Mutating an antibody Fv against integration host factor

The target is integration host factor from Gammaproteobacteria: MRKPELAGAISKSLDMNLGDGQEILSIILEEITLAISRKEEVTLPGFGTFVPRFRKERQGKNPRDGSVITIAAHHAVIFRPHKKLKEIF

Starting Fv, with heavy chain (HC) and light chain (LC) each numbered sequentially: VH: EVQLQESGPSLVKPSQTLSLTCSVTGDSVTSDFWSWIRKFPGNKLEYMGYISRKGRTSYHPSLKSRISITRDTSKNQYYLQLNSVTTEDTATYYCAREDGDYWGQGTSVTVSS VL: DIVLTQSPATLSVTPGDSVSLSCRASQSVEEFLHWYQQKSHESPRLLIKYVNQLESGIPSRFSGSGSGTDFTLSINSVETEDFGMYFCQQLNKFPYTFGGGTKLEIK

Folding the sequences together gives this model.
Amino acid sequence: MRKPELAGAISKSLDMNLGDGQEILSIILEEITLAISRKEEVTLPGFGTFVPRFRKERQGKNPRDGSVITIAAHHAVIFRPHKKLKEIF
Amino acid sequence: EVQLQESGPSLVKPSQTLSLTCSVTGDSVTSDFWSWIRKFPGNKLEYMGYISRKGRTSYHPSLKSRISITRDTSKNQYYLQLNSVTTEDTATYYCAREDGDYWGQGTSVTVSS
Amino acid sequence: DIVLTQSPATLSVTPGDSVSLSCRASQSVEEFLHWYQQKSHESPRLLIKYVNQLESGIPSRFSGSGSGTDFTLSINSVETEDFGMYFCQQLNKFPYTFGGGTKLEIK
């Protein structure tokens, strides 16, 4: 399932054209992105939490020769499903 | 298999109202969005507007003052009304399902004195 | 309104050639772009939905690519039945708009 199909589901449920459904979906995704850019979690009860992570610079080892390498500090985002989503199976 | 067929006059005088009918078979006019699209001489296509599953309409802004799209669910038909036509409204008119997967054959309309 | 600019306006080829048709949008339409074929005296025929989803019954020699503002319809090994007009349509924002078309003709 890709973005157009999800936008289509929104537009069908709300009796609106595809472009309006796409706009709604894009607004939701943009607001989630903006919150994460401010290092805020986004929690959707019964679904999951988007969690911004900062990983500090650290030393690692090259598994091929054992030499020390530097892993740069970086930002990441993870998704933690809630119990309700995990149990739909 | 969904089929659409346009019907209406091929010649309309300036200042009159153009009225077209789209007859739909194989699907219901209440189960999808149904569009009117026209092609001008020179191969320019214009999306004129649609009627939704619940009967809501949206129109191209340039036509909003003179266009109306309606339907009759008992006949499984939907309609185009375009008021105050000029020679610039001369085109082939198509009815289509909004996704673009089914089109009528098109009807040629000339606006001329 | 979102303007779609198709190029070239006319493309003359020999059957067997492979071709690419361009569609450029005045602003991002993301992946909400369809391609149509229209032969003389026929209605438009949907070829491709959402950039690259080939419609049922359309030959696999047709393909689409691109995103945002730049899109391409490709035809590998053009066949004689492929000659005609090709249009792109954006569905990202109402009113939906079409490109001006590319005429594919025999050389």

Nothing here is measured at the bench; all structures and effects on binding are computed predictions.

1. HC E98V + LC F32W + LC N92L is likely, relative to the starting design, highly beneficial for binding. In CDR-H3, V98 rests against target L18, which the glutamate only grazed. In CDR-L1, W32 keeps the phenylalanine's contacts with target P4, A7, L18 and Q22, reaches G19, and hydrogen-bonds to Q22. In CDR-L3, L92 covers target G19 and Q22, where asparagine made little contact. Better burial of this largely nonpolar patch plausibly outweighs the loss of LC salt bridges to target R2 and K3, though no single mutation can be credited. This mutant becomes the current lead.

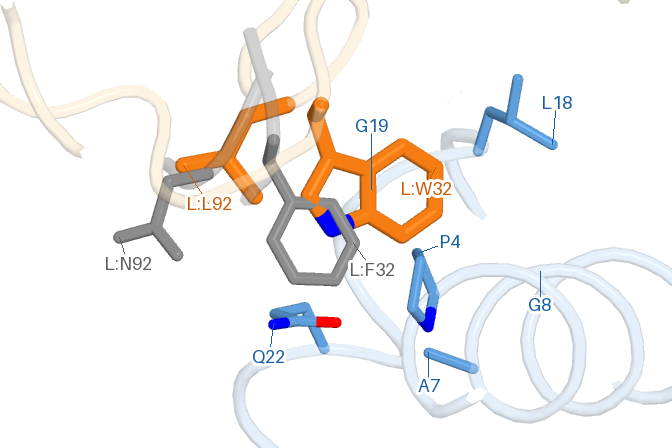
LC F32W and N92L near target P4, L18, G19 and Q22, with old side chains gray, new ones orange and target residues blue. Each close-up shows one of several predicted models, with close polar atoms joined by dashes; the text counts only contacts that most of the models share.

2. For HC K54N + HC S58T + LC N52E, predicted binding is lower. In CDR-H2, N54 still touches target D15 but loses the backbone hydrogen bond, and T58 drops the serine's bond to target N17. E52 in CDR-L2 turns a hydrogen bond with target R2 into a salt bridge, apparently too little compensation. The current lead stands.

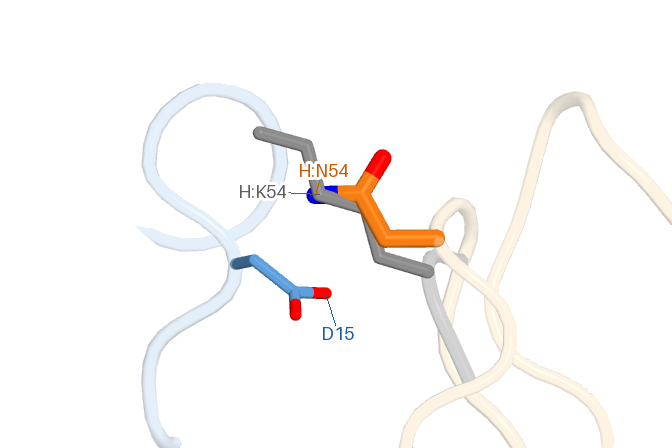
HC K54N beside target D15.

3. HC D32E + HC D99E + LC L91V is predicted to be strongly unfavorable for binding. Both longer acids, in CDR-H1 and CDR-H3, keep their salt bridges to target K12. The shorter V91 in CDR-L3 hardly reaches target L18, which leucine covered, and LC W32 loses its bond to target Q22. Looser packing around L18 is a plausible cause, and the mutant is dropped.

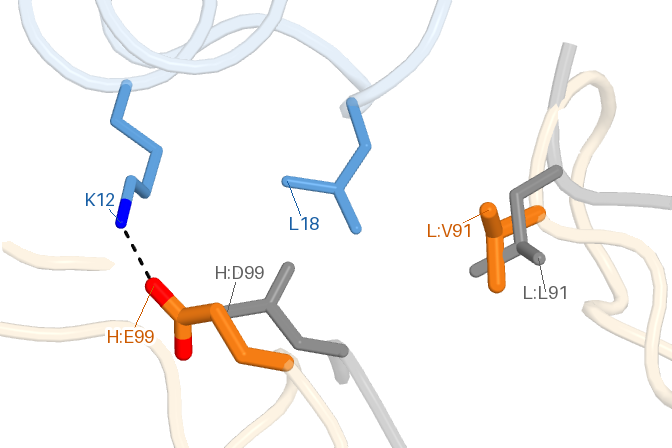
HC D99E and LC L91V with target K12 and L18.

4. Predicted affinity for the HC K54R + HC R56K + HC V98I + LC W32F mutant goes down sharply. R54 and I98 keep contact with target D15 and L18, respectively. K56 in CDR-H2 gives up the arginine's salt bridge to D15 and its bonds to the backbone of target D15 and M16. F32 retains only target G19 and Q22 from the tryptophan's broad footprint. Both chains lose contacts, so the cause is unresolved. The current lead is kept.

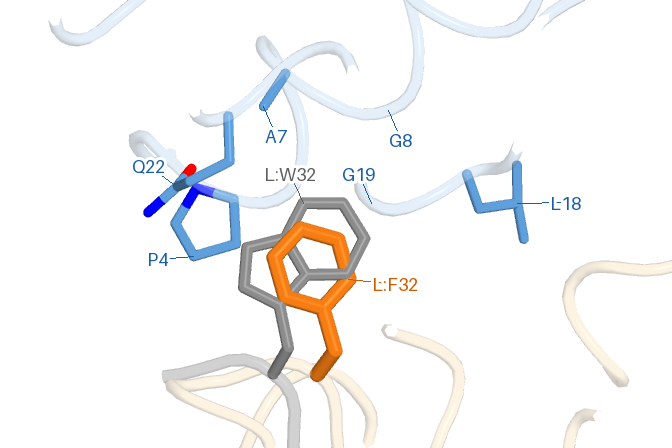
LC W32F with target P4, A7, L18, G19 and Q22.

5. Our calculations indicate that HC S52R + HC V98G + LC Y96L strongly disfavors complex formation. The model cannot place this mutant reliably, so only the old contacts offer clues. Arginine may crowd the spot where S52 of CDR-H2 bonds to target D15, while glycine removes a side chain from target L18. Leucine in CDR-L3 cannot repeat the bond from Y96 to the L18 backbone. None is retained.

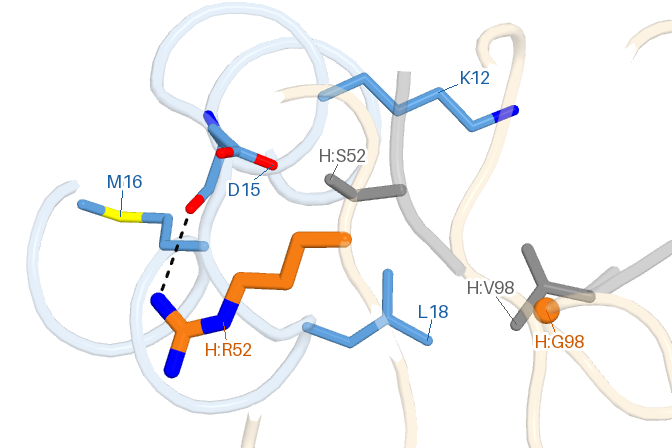
HC S52R and V98G near target D15, M16 and L18.

6. HC K54E + HC S58F + LC Y50V is likely, relative to the current lead, very detrimental to binding. No dependable pose emerges. E54 would put an acid beside target D15, F58 cannot hydrogen-bond to target N17, and V50 removes the CDR-L2 ring lying against target P4 and E5. Any of these could contribute, and the mutant is set aside.

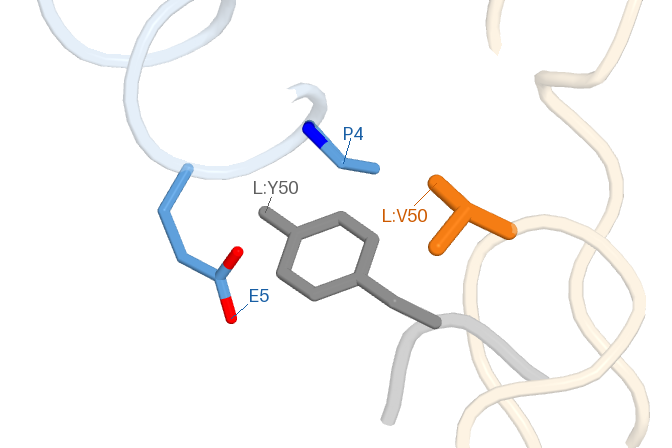
LC Y50V beside target P4 and E5.

7. For HC D32L + HC D99Y + LC E31Y + LC Q53S, computed binding is far lower. The binding mode is uncertain, but the HC mutations remove both acids that pair with target K12, a plausible cost. The LC mutations alter the contact of E31 with target P4 and shorten the side chain bonded to target E5. The current lead is unchanged.

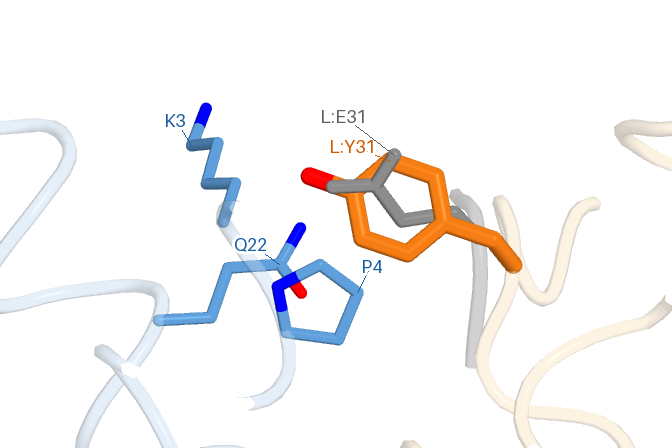
LC E31Y near target K3, P4 and Q22.

8. HC F33Y + HC R56K + LC E30K + LC W32F is modelled as highly unfavorable for binding. Y33 in CDR-H1 keeps the ring's contacts with target K12, D15 and M16, and its hydroxyl adds bonds to the backbone of S11 and M16. However, K56 hardly reaches D15, K30 in CDR-L1 loses the glutamate's bond to target Q22, and F32 withdraws from target P4, A7 and L18. These losses may mask a useful tyrosine. The mutant is dropped.

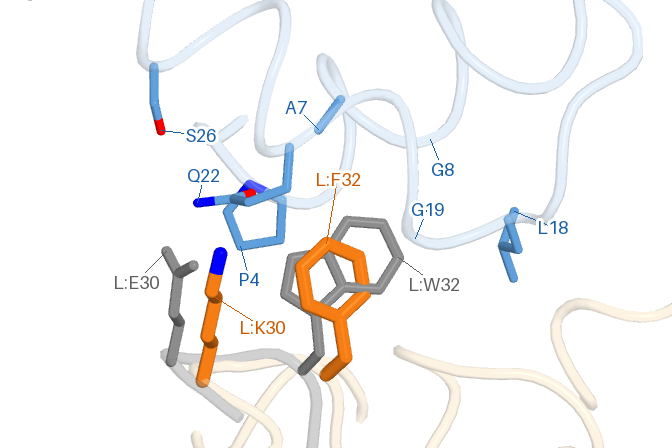
LC W32F and E30K with target P4, A7, L18 and Q22.

9. Predicted affinity for the LC E30Y + LC L91R + LC Y96R mutant falls steeply. Its placement is unreliable. In the current lead, L91 and Y96 both lie against target L18, so the arginines would bring charge to a hydrophobic contact. Y30 also replaces a hydrogen-bond partner of target Q22. Nothing carries forward.

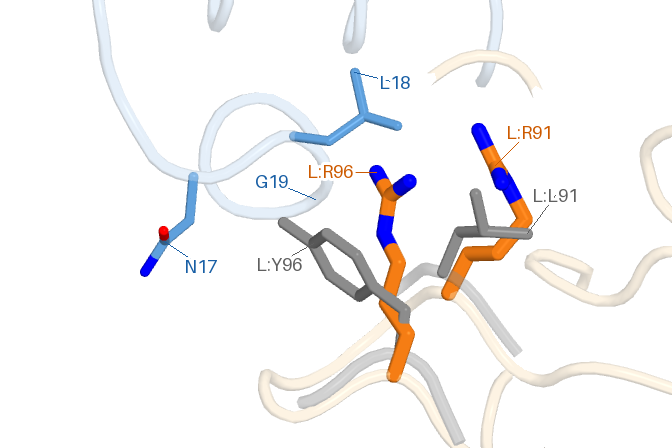
LC Y96R and L91R, overlaid on the current lead's pose, near target N17, L18 and G19.

10. Our calculations indicate that HC V29I + LC W32F + LC L92N strongly disfavors complex formation. HC position 29 in CDR-H1 makes no lasting target contact with either side chain. F32 loses target P4, A7 and the bond to Q22, while N92 only brushes G19. Reverting these LC positions while keeping HC V98 suggests that at least one of W32 and L92 matters. The current lead keeps both.

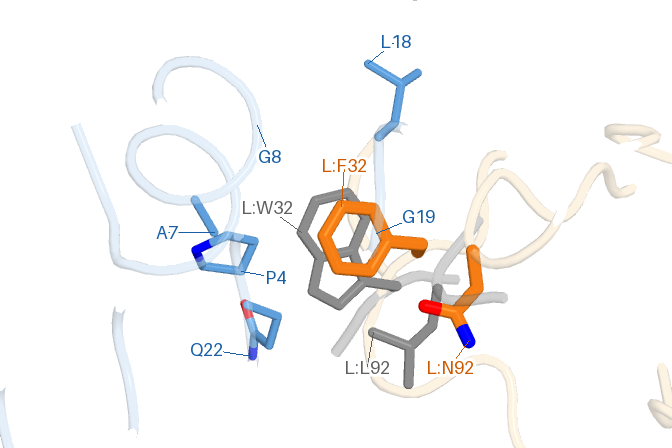
LC W32F and L92N with target P4, A7, G19 and Q22.

11. HC S52H + HC R53E + LC E30T is likely to be much worse for binding than the current lead. The model settles on no trustworthy complex. Histidine may be too bulky where serine bonds to target D15. E53 adds negative charge near that aspartate, replacing a CDR-H2 arginine that lies along target K12, and T30 may fall short of target Q22. The mutant is discarded.

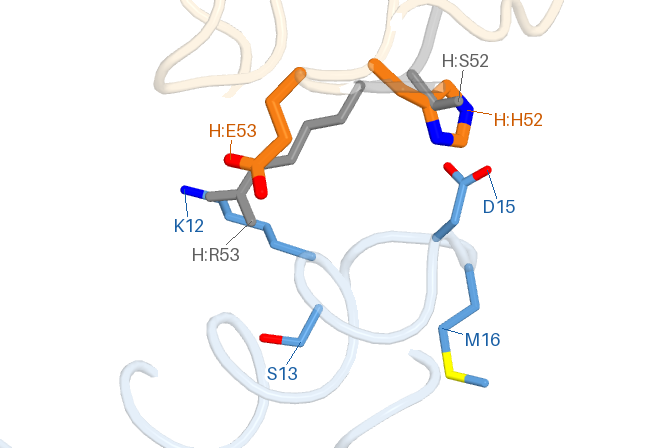
HC R53E and S52H near target K12, S13 and D15.

12. For HC T57S + HC V98E + LC W32F, expected binding is much lower. No pose is convincing. T57 in CDR-H2 has no stable target contact to lose, whereas the other mutations return a charge to the vicinity of target L18 and shrink the ring over it. LC L92 is evidently not enough to preserve the gain in this combination, and the current lead stays.

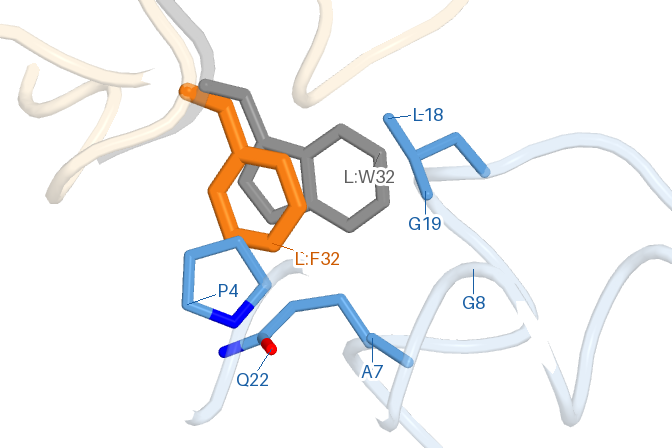
LC W32F near target P4, A7, L18 and Q22.

13. HC V98Q + LC E30L + LC Q53E is predicted to be unfavorable for binding. Q98 still contacts target L18, though with a more polar side chain, and L30 touches target Q22 without the hydrogen bond. E53 in CDR-L2 gains a salt bridge to target R2 but sits close to E5, formerly its hydrogen-bond partner. Repulsion may offset the new attraction. The mutant is not kept.

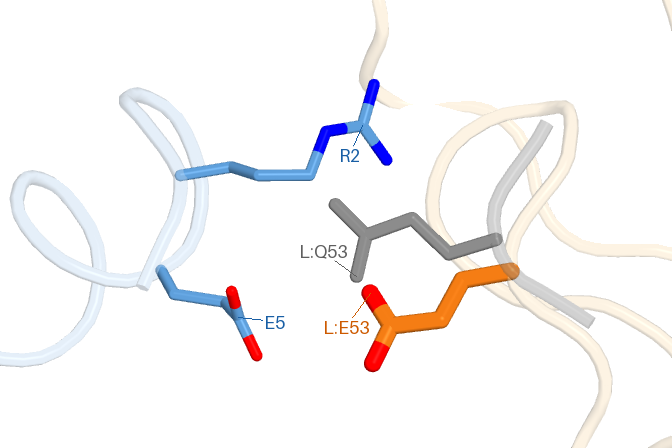
LC Q53E with target R2 and E5.

14. Predicted affinity for the LC Y50F + LC L92Y + LC Y96D mutant drops greatly. With no reliable pose, the explanation is tentative. D96 would replace a ring with a charge next to target L18, Y92 may crowd target G19 and Q22, and F50 removes a hydroxyl near target P4 and E5. The current lead remains.

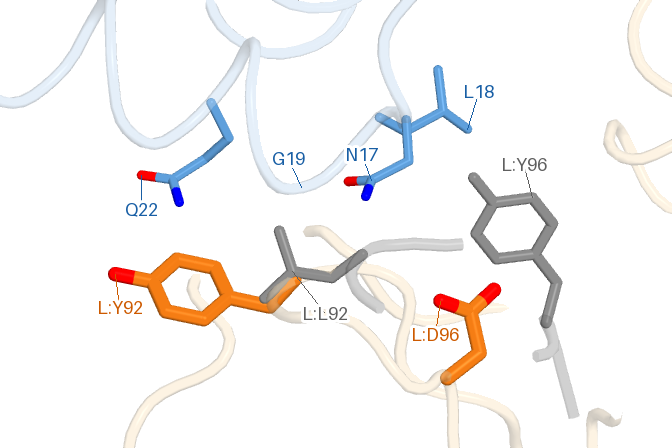
LC L92Y and Y96D near target L18, G19 and Q22.

15. Our calculations indicate that HC S58A + LC W32R + LC Y50T + LC L92R disfavors complex formation. R32 trades the tryptophan's broad packing for a bond to the backbone of target P4, and A58 loses the bond to target N17. T50 keeps P4 and bonds to target E5. R92 bonds to the backbone of target G19 and forms a salt bridge with E23. The new polar contacts seem not to repay what is lost, and the mutant is dropped.

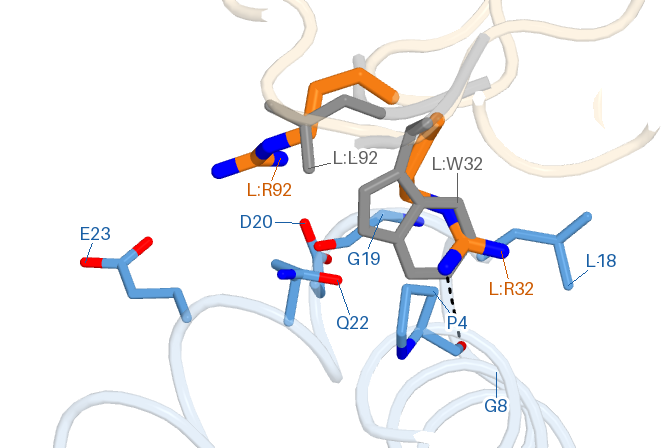
LC W32R and L92R with target P4, L18, G19 and E23.

16. HC K54R + HC R56K + LC E30D + LC Q53T is likely, relative to the current lead, about neutral for binding. K56 again has little contact with target D15, but R54 adds a bond to the backbone of target S13. D30 preserves the bond to target Q22, and T53 switches from target E5 to R2. The HC pair also appears in mutant 4, which suggests that HC V98I or LC W32F drove that decline. The current lead is retained.

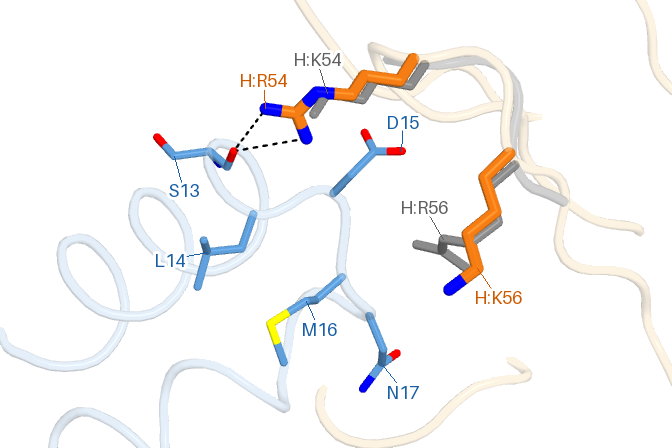
HC K54R and R56K along target S13, D15 and M16.

17. For HC D32R + HC R56L + LC E31D + LC Y50H, predicted binding is far lower. The complex cannot be modelled with confidence. R32 would face target K12 with a like charge, and L56 cannot supply the arginine's polar bonds to target D15 and M16. The LC mutations both shrink side chains that touch target P4. None is adopted.

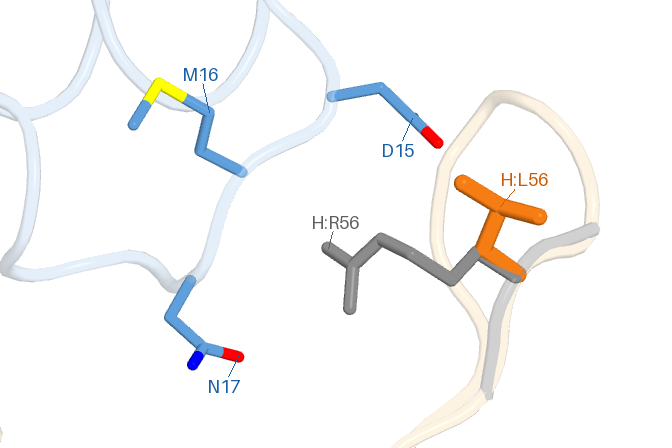
HC R56L, overlaid on the current lead's pose, near target D15, M16 and N17.

18. HC F33Y + HC S52T + HC K54R + LC Y96L is predicted to be favorable for binding. Y33 adds bonds to the backbone of target S11 and M16, and R54 adds one to that of S13. T52 keeps the serine's bond to target D15 and also nestles against it. L96 loses contact with target L18, but HC Y50 now bonds to the L18 backbone. HC R56 exchanges its D15 salt bridge for a bond to target N17. The richer hydrogen bonding probably helps, although no mutation is isolated. This mutant becomes the current lead.

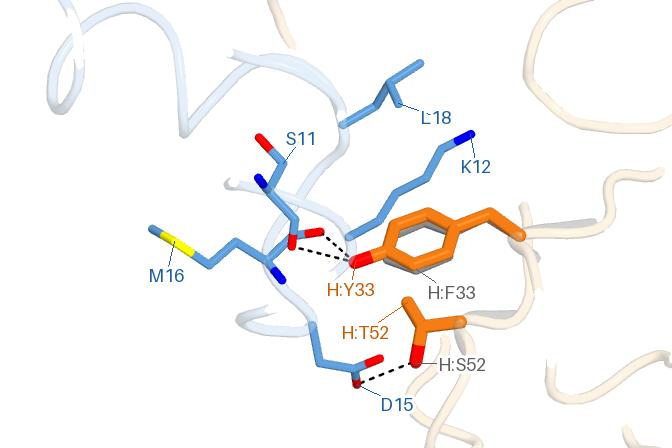
HC F33Y and S52T with target S11, K12, D15 and M16.

The best design is mutant 18, which carries HC F33Y + S52T + K54R + E98V and LC F32W + N92L + Y96L. It is predicted to bind far better than the starting Fv, with moderate confidence in the modelled interface.

Final sequence: VH: EVQLQESGPSLVKPSQTLSLTCSVTGDSVTSDYWSWIRKFPGNKLEYMGYITRRGRTSYHPSLKSRISITRDTSKNQYYLQLNSVTTEDTATYYCARVDGDYWGQGTSVTVSS VL: DIVLTQSPATLSVTPGDSVSLSCRASQSVEEWLHWYQQKSHESPRLLIKYVNQLESGIPSRFSGSGSGTDFTLSINSVETEDFGMYFCQQLLKFPLTFGGGTKLEIK

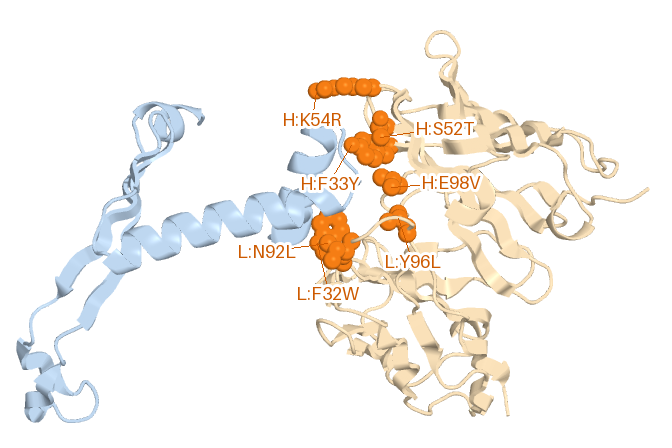
The whole final complex, with the target pale blue, the Fv pale orange and side chains that differ from the start shown as orange spheres.

Every mutant combines several mutations, so this target's preferences are inferred. The predictions favor nonpolar cover over target P4, A7, L18 and G19, with tryptophan at LC 32, leucine at LC 91 and 92, valine at HC 98 and tyrosine at LC 50. Around target S11 to N17, they favor hydrogen bonding, much of it to the backbone: tyrosine at HC 33 and 50, a small hydroxyl side chain at HC 52 and 58, and basic residues at HC 53, 54 and 56. Acids at HC 32 and 99 suit target K12, and an acid at LC 30 suits target Q22.

The predictions argue against phenylalanine at LC 32, charge beside target L18, bulk at HC 52, and like charges facing target K12, D15 or E5. New salt bridges to target R2 or E23 do not rescue mutants that give up packing or hydrogen bonds elsewhere.